Refining a Small Binder Against a Toprim Domain, Step by Step

The target is a Toprim domain-containing protein from Nitrososphaerota.

Target sequence: MKEIVRYLNESCDEGAVILVEGVSDRKALLERGVKGKIITLHEFLRNFKTDIKGLKLITLLDLDREGENILRRIEEKYSTLLRLDNSARMRLRMTQRYKRGLRTIHQIFMPP
Starting binder sequence: SDEEKRKEIIKLYAKLLKLFGPENEKQLKKIKEYVKKLKDLDEQIEVLKAIEENADIDGIDLYLAIVKAMANR

This is the structural model for those sequences.
Amino acid sequence: MKEIVRYLNESCDEGAVILVEGVSDRKALLERGVKGKIITLHEFLRNFKTDIKGLKLITLLDLDREGENILRRIEEKYSTLLRLDNSARMRLRMTQRYKRGLRTIHQIFMPP
Amino acid sequence: SDEEKRKEIIKLYAKLLKLFGPENEKQLKKIKEYVKKLKDLDEQIEVLKAIEENADIDGIDLYLAIVKAMANR
């Protein structure tokens, strides 16, 4: 977990933005020590049209069927416009909380 | 007032129907069903405005996936 938080912070220091599904996910990331810019799906929908060309977007959507569907749709529409990075999301599958059956970003990142 | 907000929502759906056309009516109906599950009318208006302002006919399935996720929170 500490390595994932470090990667997120280093990426955001270089201009990346983190995408989560909702405000509870953002709160959990902030409480876990993530300090970069974190936007929700609602904010992504609102702010999408301008000044995002070439943006590195770190996709931290929930690790369930619904989150996978959203990720697929984002990839279909934006893979040539954005630098999509799902590597942190993939690494969450190796965490103890994921192995225990937790699937939402809020649950996986909630402080101990 | 709630009546003014409901009238605005009706106008937004009419705009979305024009933007997406009859071939996307099924997806728009599903969007409407999920948006109605949001907790207050202000949130419904903000979501519908965001879709209308960012409307790309090729993006309707993404908008459906997003509103579905928002409704299921």

The structures and effects described here are computed, not measured: each change is judged by how a structure prediction model rates the resulting interface.

Step 1 makes the replacements N24->G/E53->N in the starting binder, the first parent. Together they are predicted to boost binding. Binder residue 24, in helix 2, has no lasting contact with the target before or after. Residue 53 sits in the loop after helix 3, where the glutamate only grazes the target's K49; the asparagine's backbone forms a hydrogen bond to that lysine. Because the backbone makes this bond, the new side chain's part in it is uncertain. Both replacements carry forward into the new parent.

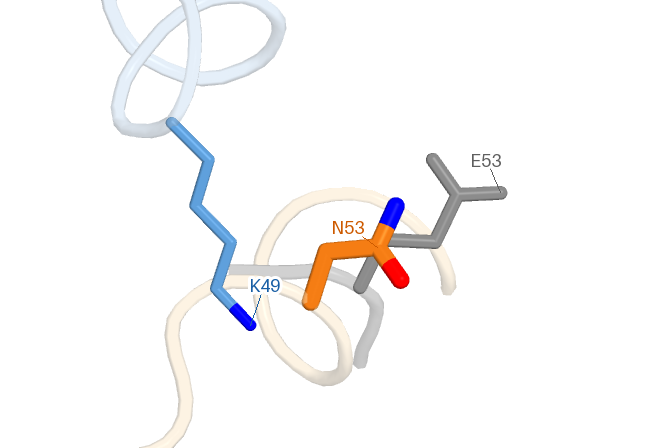
E53->N in close-up, with the old side chain in gray, the new one in orange and the target's K49 in blue. Here and below, any dashes link polar atoms that lie close in one sampled model; only those that persist from model to model count as bonds in the text.

Step 2 tries L62->K/A69->G/N72->D, all in helix 4 of the binder. The set is predicted to be severely harmful, and the parent stays. In the parent, L62 lies against the target's R73 and I74, A69 lightly touches E21, L41, E66 and I70, and N72 hydrogen-bonds to E66. With the replacements, the model no longer settles on a placement. A likely contributor is the lysine at 62, which brings positive charge towards the target's R73.

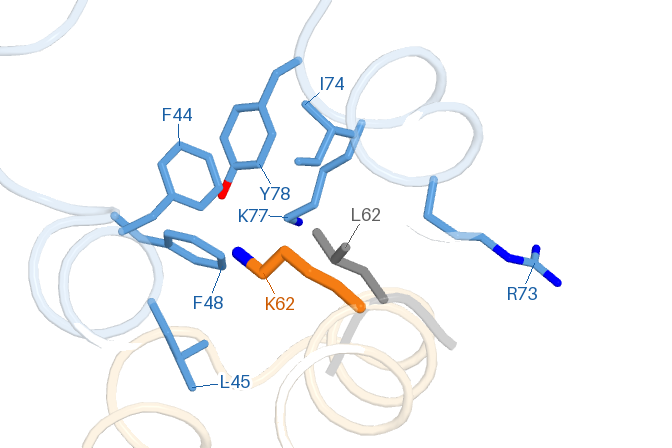
L62->K laid onto the parent's pose, with target residues F44, L45, F48, R73, I74, K77 and Y78.

Step 3 turns to Y63->F/M70->K, also in helix 4. The pair is predicted to diminish binding greatly, so neither replacement is kept. Y63 rests against the target's L45 and M70 against its H42, and the model loses its grip on the whole arrangement once both change. The lysine may be the heavier burden, since it puts a charge where an uncharged, flexible side chain had been in contact.

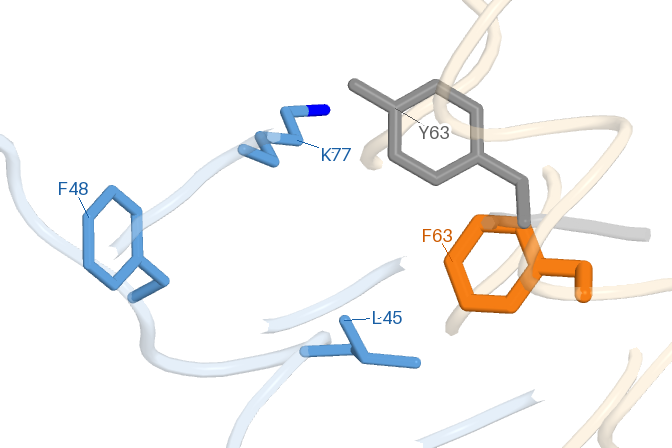
Y63->F in close-up, with target residues L45, F48 and K77.

Step 4 combines V47->I in helix 3, N54->L in the following loop and A65->R in helix 4. It is predicted to be harmful by a wide margin, and the parent is unchanged. V47 sits against the target's H42, A65 skims N69 and I70, and the side chain of N54 hydrogen-bonds to the backbone of L45. The variant has no reliable placement to compare. Leucine cannot form that side-chain hydrogen bond, which probably hurts, though the other two replacements may share the blame.

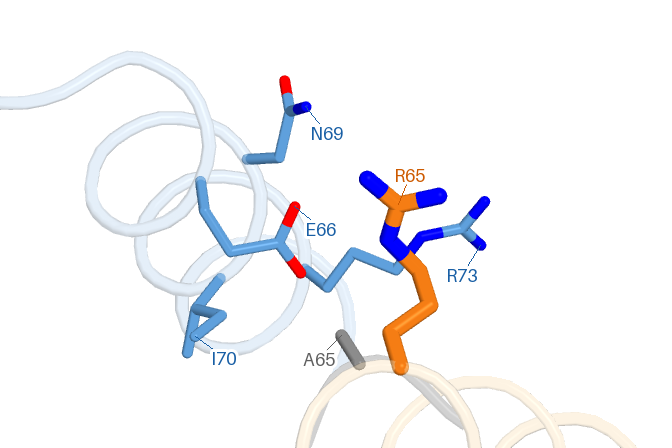
A65->R in close-up, with target residues E66, N69, I70 and R73.

Step 5 brings in E46->T/G59->F/I66->V. Binding is predicted to fall steeply, and the parent stands. E46, in helix 3, contacts the target's H42 and R46 and forms a salt bridge with R46. G59, in the loop before helix 4, just touches K77, while I66 in helix 4 lies against L41. None of these contacts can be traced in the variant. One plausible problem is bulk: phenylalanine puts a large ring where glycine has no side chain.

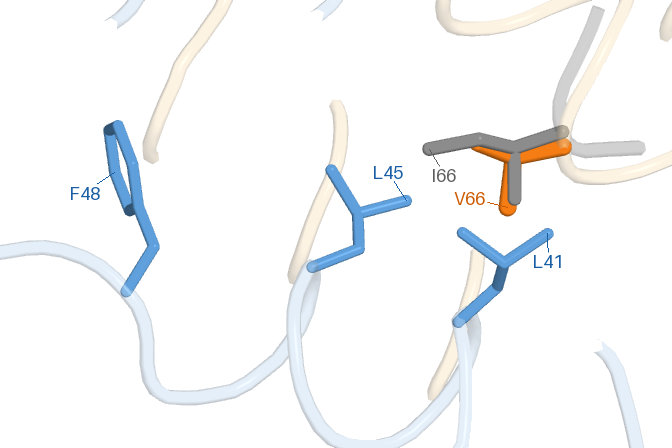
I66->V in close-up, with target residues L41, L45 and F48.

Step 6 makes four replacements, E46->Q/A50->Q/D56->T/D61->H, and is predicted to be very harmful. The parent remains. Three of the original residues are acids facing basic target residues: E46 pairs with R46, D56 in the loop pairs with K77, and D61 in helix 4 pairs with R73. A50, in helix 3, rests on L45 and R46. Removing so much negative charge from a basic stretch of the target probably weakens the attraction, although the step cannot say which replacement matters most.

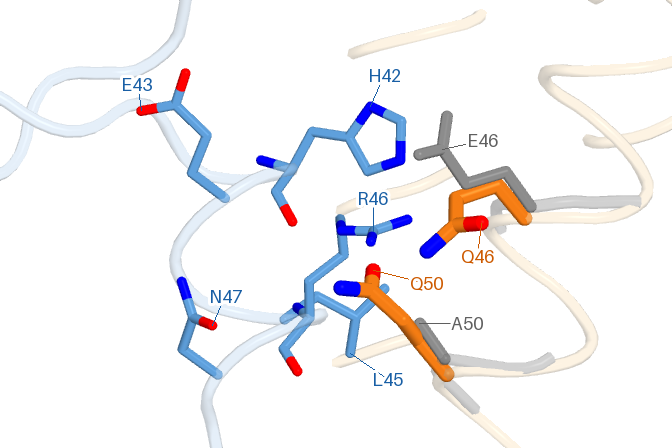
A50->Q and E46->Q laid onto the parent's pose, with target residues H42, E43, L45, R46 and N47.

Step 7 replaces E46->R/L62->Y/I66->L, and the prediction is again a large loss, leaving the parent as it was. L62 and I66 give the binder nonpolar contact with the target's R73 and I74 and with its L41, respectively. At 46 the charge is reversed: an arginine now faces the target's own R46, where a glutamate had formed a salt bridge. Repulsion between like charges is a reasonable suspicion, but the other two replacements are not cleared.

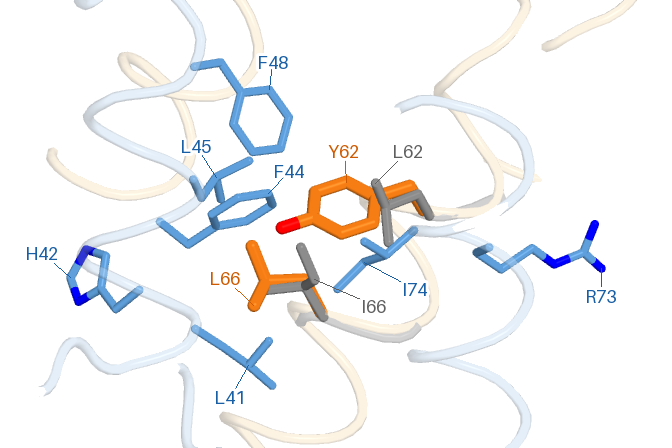
L62->Y and I66->L laid onto the parent's pose, with target residues L41, H42, F44, L45, F48, R73 and I74.

Step 8 is confined to the loop between helices 3 and 4, with N54->V/D56->F. This pair is predicted to be strongly harmful and is not adopted. The parent uses N54's side chain to hydrogen-bond to the backbone of the target's L45, and D56 to form a salt bridge with K77. Valine and phenylalanine have nonpolar side chains that can do neither, which probably explains much of the drop.

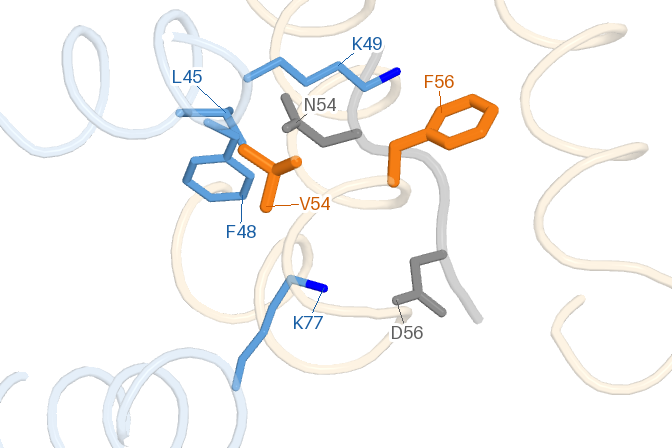
D56->F and N54->V laid onto the parent's pose, with target residues L45, F48, K49 and K77.

Step 9 puts A50->G/Y63->R/A65->L into the parent. Predicted binding drops heavily, and all three are discarded. A50 lies on the target's L45 and R46, Y63 on L45, and A65 only skims N69 and I70. The clearest chemical mismatch is at 63, where a charged arginine replaces an aromatic ring next to a leucine. That is an inference, as the replacements arrive together.

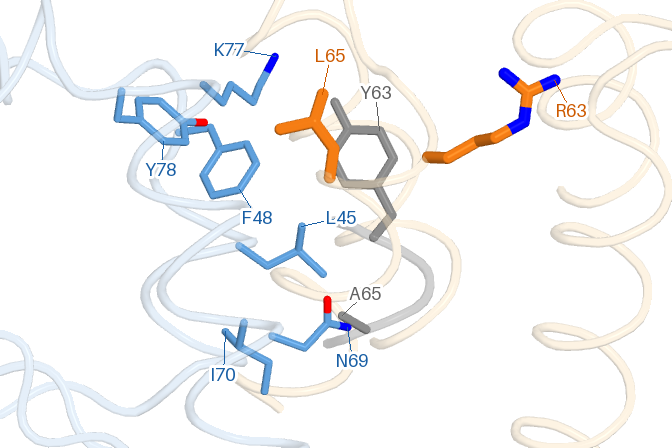
A65->L and Y63->R laid onto the parent's pose, with target residues L45, F48, N69, I70, K77 and Y78.

Step 10 introduces L19->I/E46->D/A69->V. The combination is predicted to be helpful, and all three replacements pass into the new parent. Residue 19, in helix 1, does not contact the target. D46 loses the salt bridge with the target's R46 and only grazes H42, and N72 gives up its hydrogen bond to E66. Against those losses, V69 now sits firmly against E21 and I70. Its larger nonpolar side chain may account for the gain, but no variant isolates it.

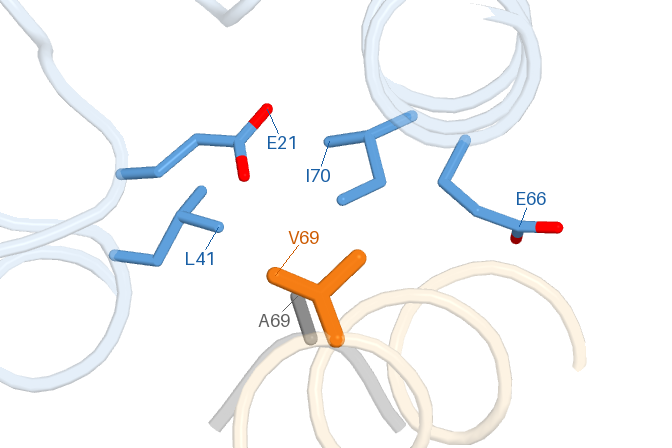
A69->V in close-up, with target residues E21, L41, E66 and I70.

Step 11 tests D46->F/D56->E/R73->F, which is predicted to be deeply harmful; the parent holds. The binder's R73, in the loop at its C-terminal end, forms salt bridges with the target's E21, D25 and D62. D56 still pairs with K77, and D46 has only a light touch on H42. Phenylalanine carries no charge, so it cannot replace the arginine's salt bridges, a probable part of the loss.

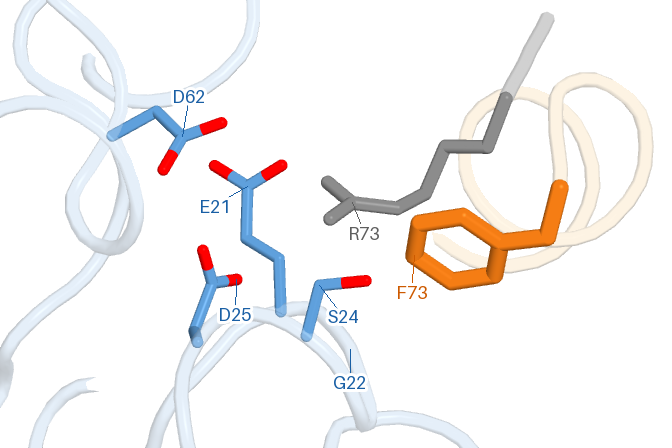
R73->F in close-up, with target residues E21, G22, S24, D25 and D62.

Step 12 pairs A50->G with V69->K. It is predicted to diminish binding, and the parent is retained. G50 keeps only a faint contact with the target's L45 and R46. K69 still lies against E21 and I70 and adds salt bridges with E21, D62, D64 and E66. Meanwhile, the binder's K68 loses its salt bridge with E66, and I66 loses its contact with L45. Apparently the added charge pairs do not repay what goes missing.

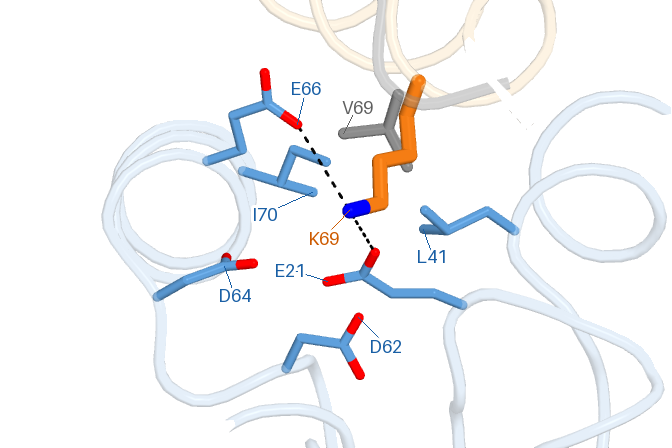
V69->K in close-up, with target residues E21, L41, D62, D64, E66 and I70.

Step 13 changes V47->H/I66->N, and predicted binding is badly diminished, so the parent continues. V47 meets the target's H42, while I66 presses against L41 and L45. Asparagine is polar and poorly matched to two leucines, which may be why the model can no longer place the binder with any assurance. Histidine at 47 could also contribute.

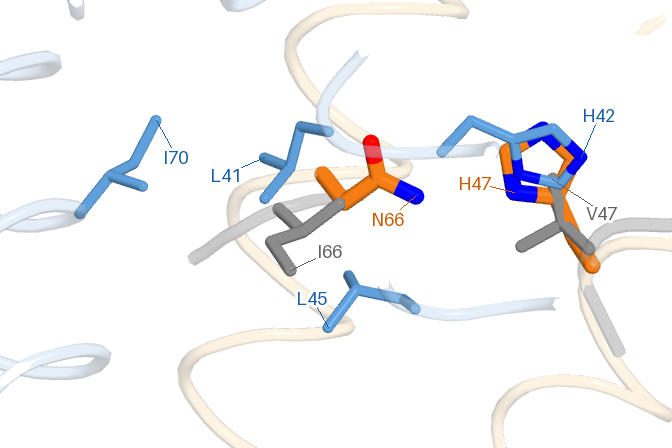
I66->N and V47->H in close-up, with target residues L41, H42, L45 and I70.

Step 14 applies I51->L/G59->A/M70->A. These are predicted to be highly harmful together, and none is kept. I51 in helix 3 rests on the target's L45, G59 lightly meets K77, and M70 covers H42. Alanine at 70 is much shorter than methionine and probably gives up contact there, but the separate effects remain unknown.

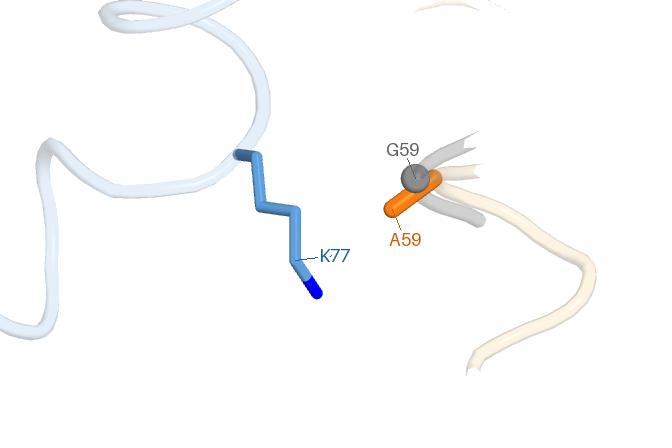
G59->A in close-up, with the target's K77.

Step 15 combines A50->G/I51->V/D58->M/M70->I. It is predicted to boost binding, and all four replacements enter the new parent. G50 touches the target's L45 and R46 only lightly, V51 stays on L45, and I70 stays on H42. M58, in the loop, newly reaches F44 and L45, where the aspartate had no lasting contact. I57 and L62 also gain contact with Y78, and N54 adds a hydrogen bond to the backbone of F48. The salt bridges of D56 and D61 disappear, as does V47's contact with H42. Extra nonpolar contact, notably from M58, may outweigh these losses.

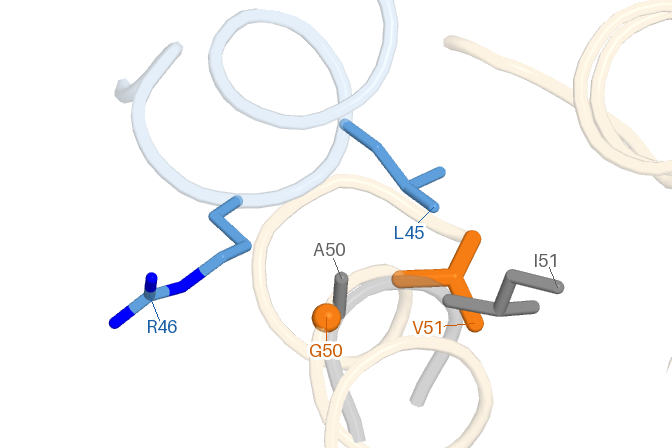
A50->G and I51->V in close-up, with target residues L45 and R46.

Step 16 tries L38->F/V69->K on this parent and is predicted to be harmful, so neither is adopted. Residue 38, in a loop, does not contact the target in either form. K69 keeps V69's contacts with E21, L41 and I70 and adds salt bridges with E21 and E66. The binder's R73 gains salt bridges with E21 and D62, while K68 loses its own with E66. These contacts do not explain the decline.

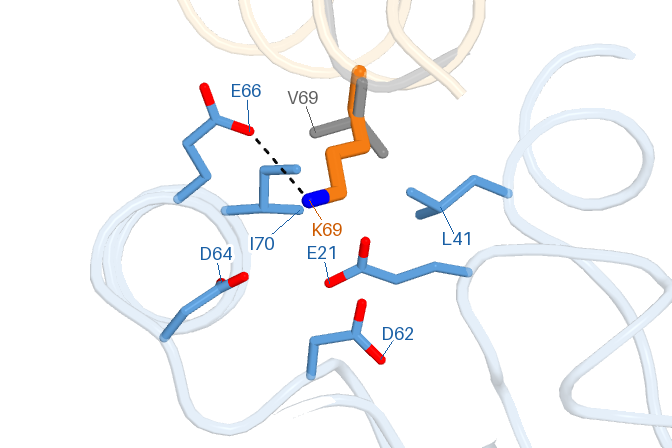
V69->K in close-up, with target residues E21, L41, D62, D64, E66 and I70.

Step 17 makes D46->N/N54->E/Y63->D/V69->A. The outcome is a large predicted loss, and the parent stays in place. There, D46 hydrogen-bonds to the target's H42 and forms a salt bridge with R46, N54 bonds to the backbone of L45 and F48, Y63 lies on L45, and V69 meets E21, L41 and I70. Aspartate at 63 offers charge instead of a ring beside a leucine, a likely cost among several possible ones.

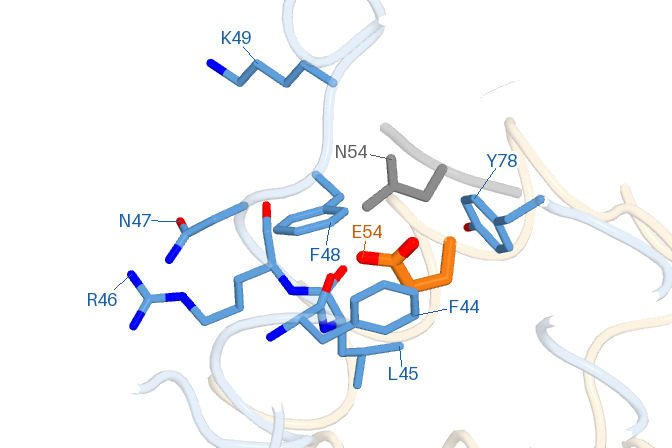
N54->E laid onto the parent's pose, with target residues F44, L45, R46, N47, F48, K49 and Y78.

Step 18 replaces D46->G/V69->S/I70->V, which is predicted to diminish binding; the parent is kept. V70 remains against the target's H42, and S69 exchanges nonpolar contact for a hydrogen bond to E21. The binder's R73 also gains a salt bridge with E21. However, G46 has no side chain to maintain the salt bridge with R46, which may matter most. N54's bond to the backbone of L45 and K68's salt bridge with E66 are lost too.

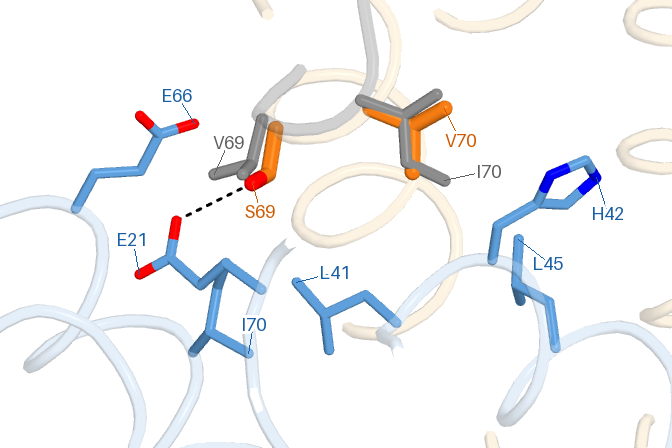
V69->S and I70->V in close-up, with target residues E21, L41, H42, L45, E66 and I70.

Step 19 uses D46->S/M58->Y/L62->I/I66->V and is predicted to be profoundly harmful, so the parent is again unchanged. M58 lies on the target's F44 and L45, L62 on R73, I74 and Y78, and I66 on L41 and F44. Serine cannot keep D46's salt bridge with R46, one likely weakness, while the reshaped nonpolar side chains may add others.

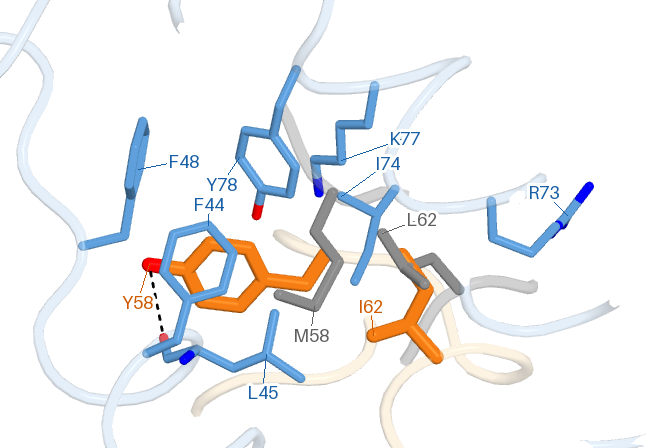
L62->I and M58->Y in close-up, with target residues F44, L45, F48, R73, I74, K77 and Y78.

The best design is the parent formed at step 15, predicted to bind far better than the starting binder. It carries L19->I/N24->G/E46->D/A50->G/I51->V/E53->N/D58->M/A69->V/M70->I.

Final binder sequence: SDEEKRKEIIKLYAKLLKIFGPEGEKQLKKIKEYVKKLKDLDEQIDVLKGVENNADIMGIDLYLAIVKVIANR

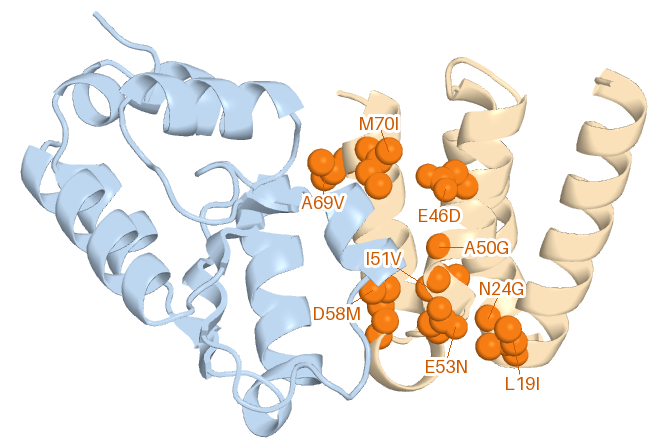
The whole final complex, with the target in pale blue, the binder in pale orange and the side chains that differ from the start as orange spheres.

For this target, the predictions favor a nonpolar face on the binder, framed by a few well-placed polar and charged residues. Leucine at 62, tyrosine at 63 and isoleucine at 66 serve the patch around the target's L41, F44, L45, I74 and Y78; every replacement tried at these positions belongs to a losing set. Methionine at 58 and valine at 51 extend that contact, and isoleucine at 70 suits H42. Position 69 favors valine: glycine, alanine, serine and lysine all appear in losing sets, even when lysine gains salt bridges.

Around this face, an acid at 46 suits the target's R46, asparagine at 54 reaches the backbone of L45 and F48, and arginine at 73 suits the acidic residues near E21. Glycine at 59 also seems worth keeping. What to avoid is charge within the nonpolar patch, a basic residue facing R46, and the loss of N54's side-chain hydrogen bond. Since nearly all these replacements were tried in combination, these are predicted tendencies for whole sets, not proven effects of single residues.